# Nanobody design against a Rhabditomorpha phosducin domain-containing protein

Target sequence, possibly one domain of the protein: MLMGSKEEREAAQKEAEEDEEDFEMSLEGLKAKRLREMRKIAANRVIEMTDKKQYSDAVDGSSAYLLCVLIYEPDSEECDHATRILKILAADYQKTKFVRATSTLLGMSIAFKTNGVPCLQFYSNGNLIGNFVRIPSILGHDYDDKRLTKFLRGQHIDLLAGGYATDSESESQDDD

Starting nanobody, numbered sequentially along the chain: EVQLVESGGGLVQAGGSLRLSCVASGITIEDHFLAWYRQPPGNERDWVATIFLDIIQYADSVKGRFTVSRDNAKNTLYLQMNSLEPEDTATYYCWDQNDLIWGQGTLVTVSS

Predicted structure:
């Protein structure tokens, strides 16, 4: 039966939470908690979507963040590359939420699985502000995070501000 | 088998209106990511409008004048174009991103 393993996990979680609370009351505990939160954000930086409702929910939440959706397929080196680039960006841009979904999940055809991935979409305040089919055809196969960020800024998408860059088409790098 | 066919283009005076249709056959386009693009003579295709789920977006140059819509019962994507300007002269294409399929285009000419 499943009860023993659930109860054991819950008990272990409760004990960890209690120990964590005592440690967090110290100054060193507060610093450690902040670091764990930052590492947890980085570790979960490109969140896999498993149904279309999660896509809709993420879009609905894009009033609180810029949403970046990677549409991908597994076993594709180009999609693996795109995922690696997004993980780098997720560590640098906390106002942008990065998610990914397979093209199959989103109802895309076999032609899209072959010729459309990796695809990046951007949402702000529920609005699609960028839609870039087959990124390697736009940026080449060896693009890095800086080239992708520069391209996005030219498309009025600012990962740092977490939204549309309306006031300056050439000034994205004055971030202090 | 899967085919997108645009219609409704033609010659119109500046300030006039046209309604373009894109009829899909061989596939149902409900819930698809659909878009209108246009290609002015001698230029590249420019994005015009997108509809996906309940999300609708327009290029700045057409906001307030163009309306995209979808009729699932007729498996058809529409573009209502009002207050047409000579700069709107182009071949208009529908795009189904789910299938990576273009229509063959319909020519719109706006005369001054």
């Amino acid at each position: 039966m499943l009860m023993g393993s659930k109860e054991e996990r819950e008990a272990a979680q409760k004990e960890a939470e209690e120990d964590e609370e005592d440690f967090e009351m110290s100054l060193e505990g507060l610093k450690a908690k902040r670091l764990r939160e930052m590492r947890k954000i980085a570790a979960n930086r490109v969140i896999e979507m498993t149904d279309k409702k999660q896509y809709s929910d993420a879009v609905d939440g894009s009033s609180a963040y810029l949403l970046c959706v990677l549409i991908y397929e597994p076993d594709s080196e180009e999609c693996d590359h795109a995922t690696r680039i997004l993980k780098i960006l997720a560590a640098d841009y906390q106002k942008t939420k990065f998610v990914r979904a397979t093209s199959t999940l989103l109802g895309m055809s076999i032609a899209f699985k072959t010729n459309g991935v990796p695809c990046l979409q951007f949402y702000s305040n529920g609005n699609l502000i960028g839609n870039f089919v087959r990124i390697p055809s736009i940026l080449g196969h060896d693009y890095d995070d800086k080239r992708l960020t520069k391209f996005l800024r030219g498309q009025h998408i600012d990962l740092l501000a977490g939204g549309y860059a309306t006031d300056s088409e050439s000034e994205s790098q004055d971030d202090d | 088998e899967v085919q997108l066919v645009e219609s409704g283009g033609g010659l119109v005076q500046a300030g006039g209106s046209l309604r373009l249709s894109c009829v899909a056959s061989g596939i149902t386009i409900e819930d698809h990511f659909l878009a209108w693009y246009r290609q002015p003579p001698g230029n590249e295709r420019d994005w015009v409008a997108t509809i996906f789920l309940d999300i609708i977006q327009y290029a700045d140059s057409v906001k307030g004048r163009f309306t995209v819509s979808r009729d699932n019962a007729k498996n058809t994507l529409y573009l209502q174009m009002n207050s047409l300007e000579p700069e709107d002269t182009a071949t208009y294409y529908c795009w189904d991103q789910n299938d990576l399929i273009w229509g063959q285009g319909t020519l719109v000419t706006v005369s001054s």

All structures and outcomes here were computed, and none was measured in an experiment.

## Step 1: I55W and L100Q

With I55W and L100Q, the nanobody was expected to be a much weaker binder than the starting design. In CDR2, I55 had rested against target Y123, while L100 in CDR3 lay against target F112 and N115. The variant had no reliable placement on the target. Tryptophan's bulk or glutamine's polarity beside an aromatic ring could have been responsible.

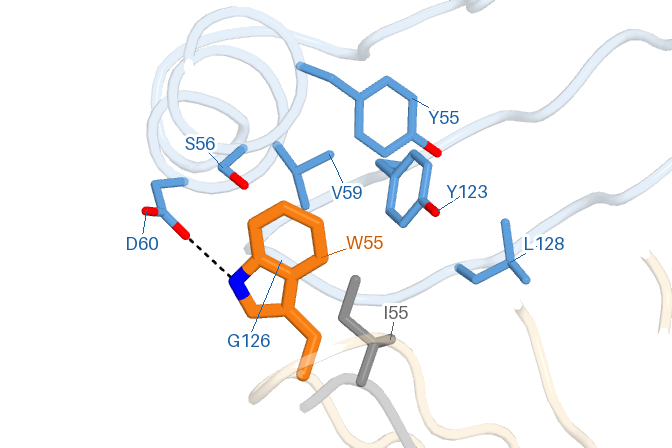
I55W near target Y55, V59 and Y123, with the old side chain gray, the new one orange and target residues blue. Throughout, dashed lines are the polar contacts of just the one model drawn; the discussion ignores those that don't recur across predictions.

## Step 2: F33Y, F52E and I55L

These swaps, again made on the starting design, were predicted to give a far weaker binder. F33 in CDR1 had touched target L128 and N131, F52 in CDR2 had met target Y55, and I55 had met target Y123. No dependable complex emerged. Replacing an aromatic contact with a charged glutamate was a plausible cost, though it was not tested alone.

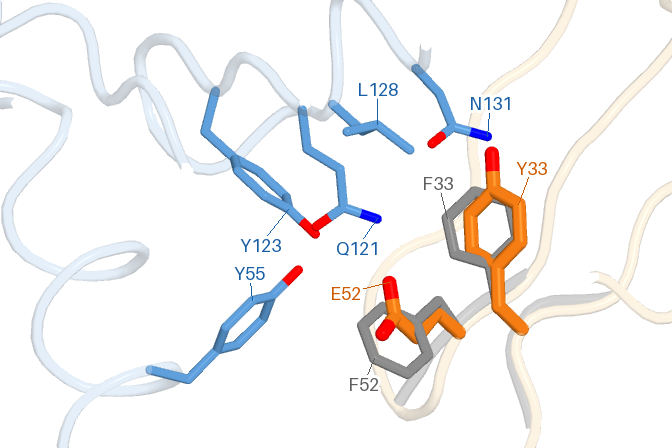
F33Y and F52E, overlaid on the earlier pose, near target Y55, L128 and N131.

## Step 3: F52D and N98A

A much weaker binder was also expected from F52D with N98A. In CDR3, N98 had leaned on target M108 and hydrogen-bonded through its backbone to target S109. Alanine could in principle keep such bonds but offers little packing surface, and aspartate removed the ring facing target Y55. The binding geometry became uncertain.

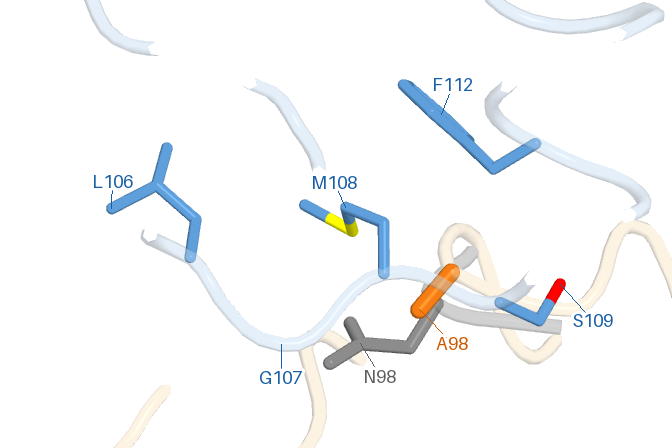
N98A, overlaid on the earlier pose, beside target G107, M108 and S109.

## Step 4: F33E, I55L and N98Q

This combination was predicted to bind far more weakly than the starting design. It put a charge where F33 had met target L128, moved the branch of the side chain facing target Y123, and lengthened the amide beside target M108. With no credible pose to inspect, these effects could not be separated.

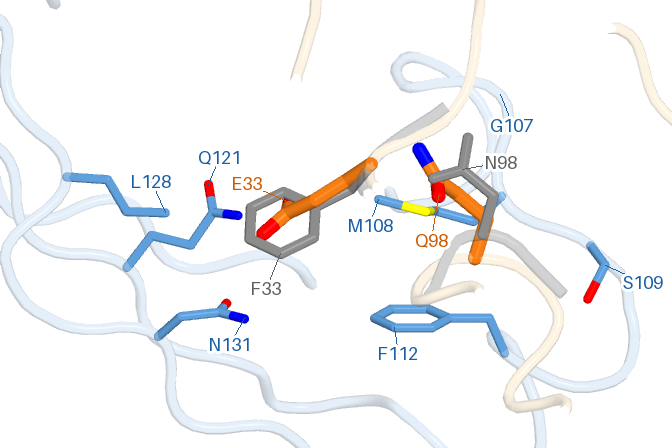
N98Q and F33E, overlaid on the earlier pose, near target M108, S109, L128 and N131.

## Step 5: T28K and Q97M

T28K with Q97M was expected to make a much stronger binder, and it became the incumbent. Position 28 in CDR1 made no lasting target contact before or after. In CDR3, Q97 had touched target F112 and V133 and hydrogen-bonded to target N131. M97 gave up that bond and lay against F112 and N131. A flexible, nonpolar side chain probably suited this largely hydrophobic patch, although neither swap was isolated.

Elsewhere, binder W95 gained contact with target V133. Binder D54 formed a hydrogen bond to target S56, and binder Q57 formed one to the backbone of target G126.

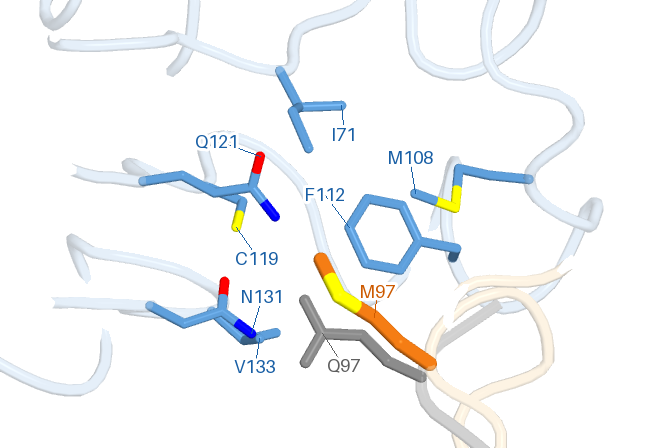
Q97M among target F112, N131 and V133.

## Step 6: N98M, D99S and L100I

Against the new incumbent, these CDR3 swaps gave what was expected to be a far weaker binder. N98 had been hydrogen-bonded to the backbone of target G107, in addition to its M108 and S109 contacts. D99 had only grazed target S109 and A111, and L100 had covered target F112 and N115. The variant could not be placed reliably, perhaps because reshaping consecutive residues disturbed the backbone pairing with S109.

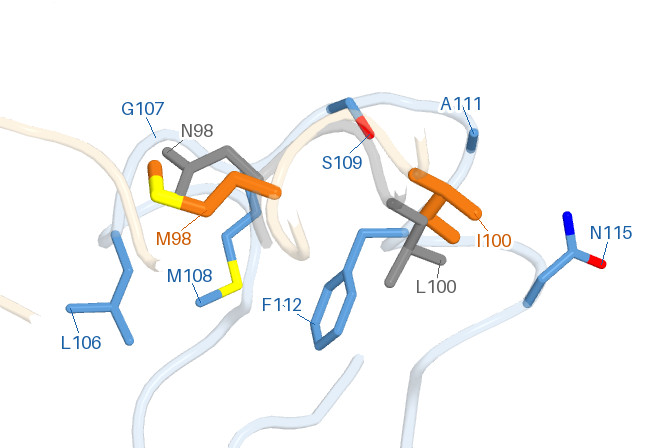
N98M and L100I along target M108, S109, F112 and N115.

## Step 7: I55M, Q57N and N98T

The prediction for I55M, Q57N and N98T was a much stronger binder, so all were carried forward. M55 kept the contacts that I55 had by then made with target Y55 and V59, and added target S56. The shorter N57 in CDR2 lost glutamine's hydrogen bonds to the backbone of target G126 and L128, and only brushed target V59 and G126. T98 lost the bond to target G107 but preserved the M108 and S109 contacts.

Binder F33 also reached target M108, while binder W47 and D60 engaged target N127. Compact, branched threonine may have steadied CDR3, but the mixed gains and losses did not single out a cause.

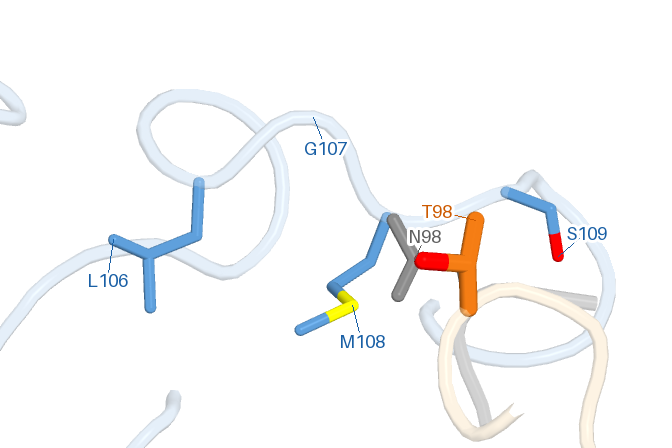
N98T beside target G107, M108 and S109.

## Step 8: M55I, M97Q and T98D

This variant was expected to be a much weaker binder than the incumbent. I55 lost contact with target S56, Q97 recovered its hydrogen bond to target N131, and D98 made the same contacts as threonine. Binder T50 and N57 gained contacts around target L128, while binder F33 left target M108 and binder W47 left target N127 and L128. Placing polar glutamine and charged aspartate against target F112 and M108 may have cost more than the new hydrogen bonds returned.

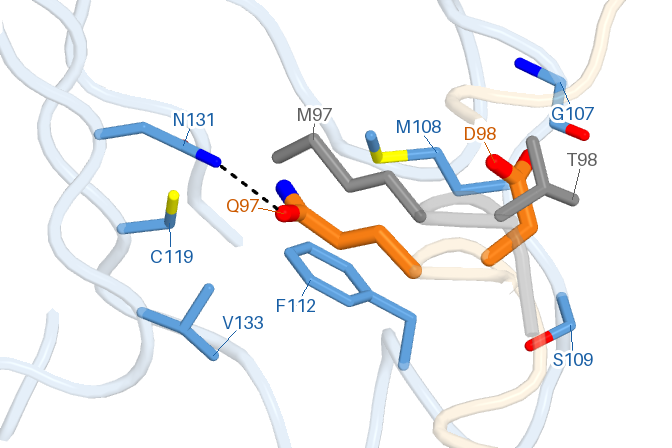
M97Q and T98D near target M108, S109, F112 and N131.

## Step 9: F33L, D54I and W95E

Predicted binding was far weaker with F33L, D54I and W95E. In the incumbent, F33 touched target M108, W95 in CDR3 lay on target N131 and V133, and D54 in CDR2 had no persistent partner. No convincing complex remained. Losing both aromatic rings, and putting a charge beside V133, probably left this surface poorly covered.

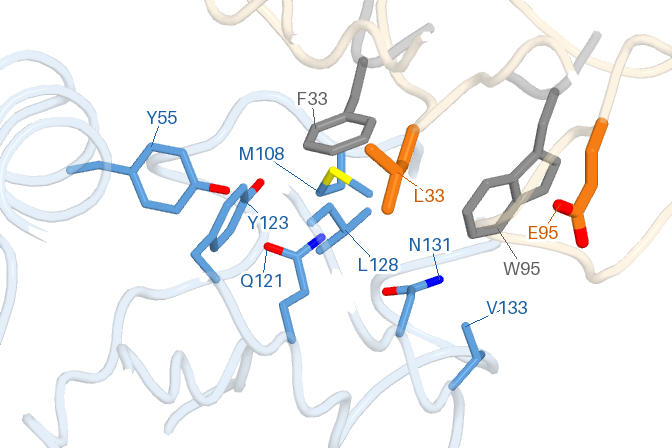
F33L and W95E near target M108, N131 and V133.

## Step 10: M55I, N57S and D99N

Together, M55I, N57S and D99N were expected to yield a stronger binder, which replaced the incumbent. I55 retained target Y55 and V59 but not S56. Where N57 had made only glancing contact, S57 settled against target N127 and L128 and hydrogen-bonded to the L128 backbone. N99, like aspartate, hardly reached target S109 and A111.

Binder T50 gained contact with target L128, and the backbone of binder Y58 bonded to target N127 as binder W47 and D60 let go of it. Small serine may have let CDR2 sit closer, though removing the charge at 99 could also have helped. The return of M55I here suggested that it was not the main problem in step 8.

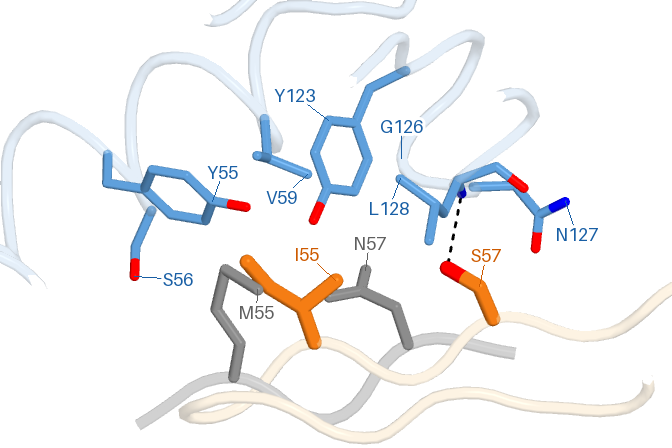
M55I and N57S near target Y55, V59, N127 and L128.

## Step 11: F33Y, I56L and S57K

A far weaker binder than the incumbent was predicted for this set. F33 had lightly touched a patch including target M108, Q121 and Y123, and I56 in CDR2 had skimmed target G126 and N127. The variant had no trustworthy pose. Long, charged lysine may not have fitted where serine met the target L128 backbone. F33Y had also appeared in step 2, likewise with other swaps.

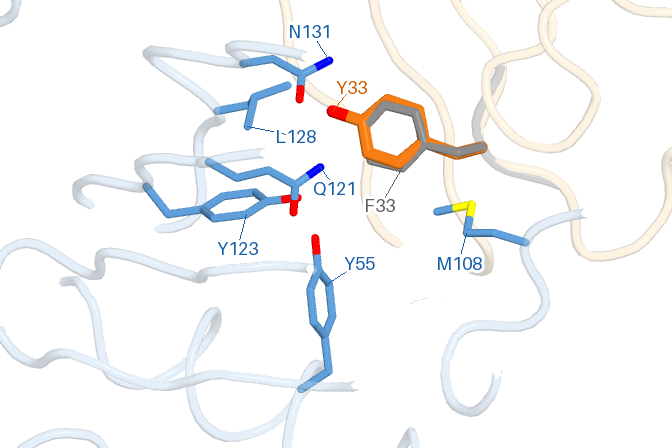
F33Y, overlaid on the earlier pose, among target M108, Q121, Y123 and L128.

## Step 12: F52L, S57T and Y58D

These CDR2 swaps were expected to produce a much weaker binder. F52 had spanned target Y55 and L106, while S57 and the Y58 backbone held target N127 and L128. The modelled placement became unreliable. Leucine's smaller surface, threonine's extra methyl group or aspartate's charge could each have unsettled the loop.

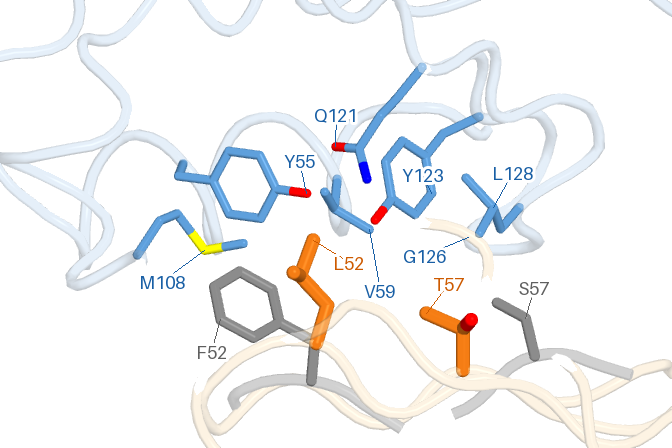
S57T and F52L near target Y55, Y123 and L128.

## Step 13: F52L and L100A

Shrinking both side chains left a design expected to bind far more weakly. F52L removed the ring against target Y55 and L106, and L100A removed most of the side chain against target F112 and N115. No dependable pose was found, consistent with a need for hydrophobic bulk at one or both sites.

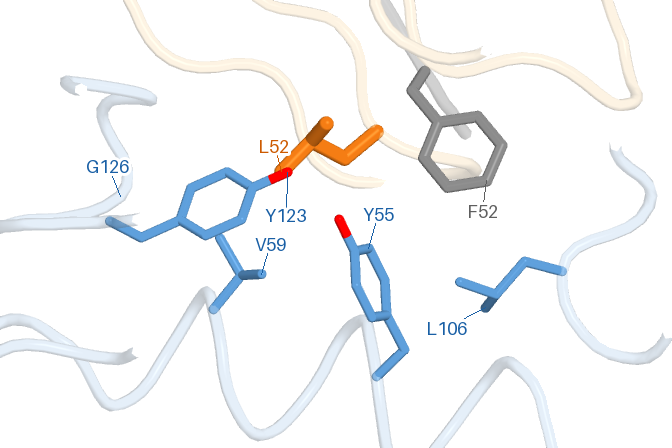
F52L near target Y55, V59 and L106.

## Step 14: Y58R and M97L

With Y58R and M97L, the expectation was a much weaker binder. R58 lost the backbone hydrogen bond to target N127 and only grazed that residue. M97 had bridged target F112 and V133, whereas L97 touched only F112. New contacts from binder I55 to target S56 and from binder S57 to the target G126 backbone did not compensate. Branched leucine may have lacked methionine's reach, but the arginine could equally have been the cause.

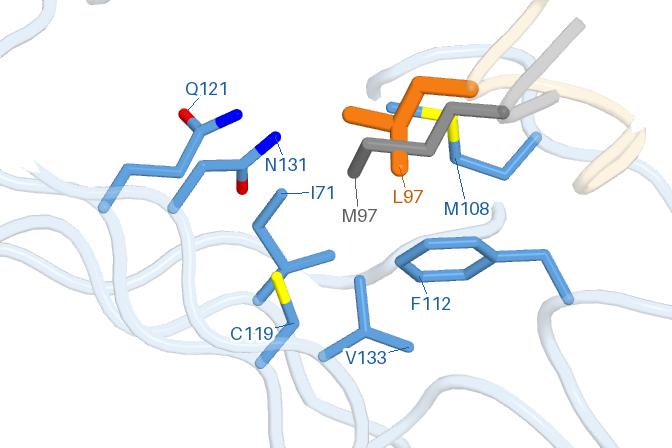
M97L among target F112, N131 and V133.

## Step 15: F33G, T98Y and L100G

F33G, T98Y and L100G were predicted to make a far weaker binder. The glycines stripped away F33's light contacts and L100's packing on target F112 and N115. Tyrosine added a large ring where T98 had fitted closely against target M108 and S109. The pose was too uncertain to distinguish lost packing from crowding or added flexibility.

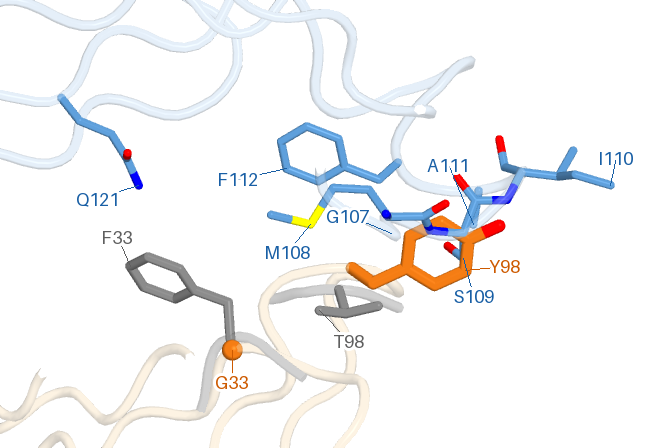
T98Y and F33G, overlaid on the earlier pose, near target M108, S109, F112 and Q121.

## Final design

The best design overall came from step 10: EVQLVESGGGLVQAGGSLRLSCVASGIKIEDHFLAWYRQPPGNERDWVATIFLDIISYADSVKGRFTVSRDNAKNTLYLQMNSLEPEDTATYYCWDMTNLIWGQGTLVTVSS

It carried T28K, Q57S, Q97M, N98T and D99N, with position 55 back to isoleucine. Its interface was confidently modelled, and it was expected to be a much stronger binder than the starting nanobody.

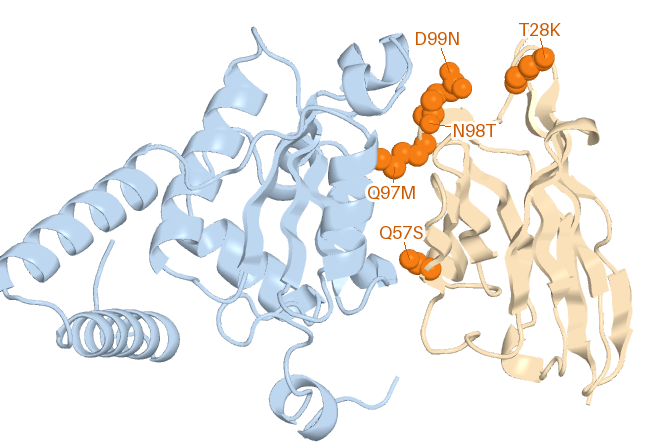
The final complex, with the target pale blue, the binder pale orange and side chains that differ from the start as orange spheres.

## What the predictions favored

The predictions favored hydrophobic cover on two target patches. Binder F52 and I55 covered target Y55, V59 and L106, with methionine also accommodated at 55. Binder W95, M97 and L100 covered target F112 and V133.

Small polar residues suited the places where hydrogen bonds involved the backbone. Binder T98 paired with target S109 while resting on M108. Binder S57 and Y58 bonded to target L128 and N127, supported by binder W47 and T50 against L128.

The disfavored designs replaced the aromatic residues at binder positions 33, 52, 58 or 95, altered L100, moved away from methionine at 97, or put long or charged side chains at 57 or 98. Because every step combined swaps, these were patterns across designs and not established effects of single residues.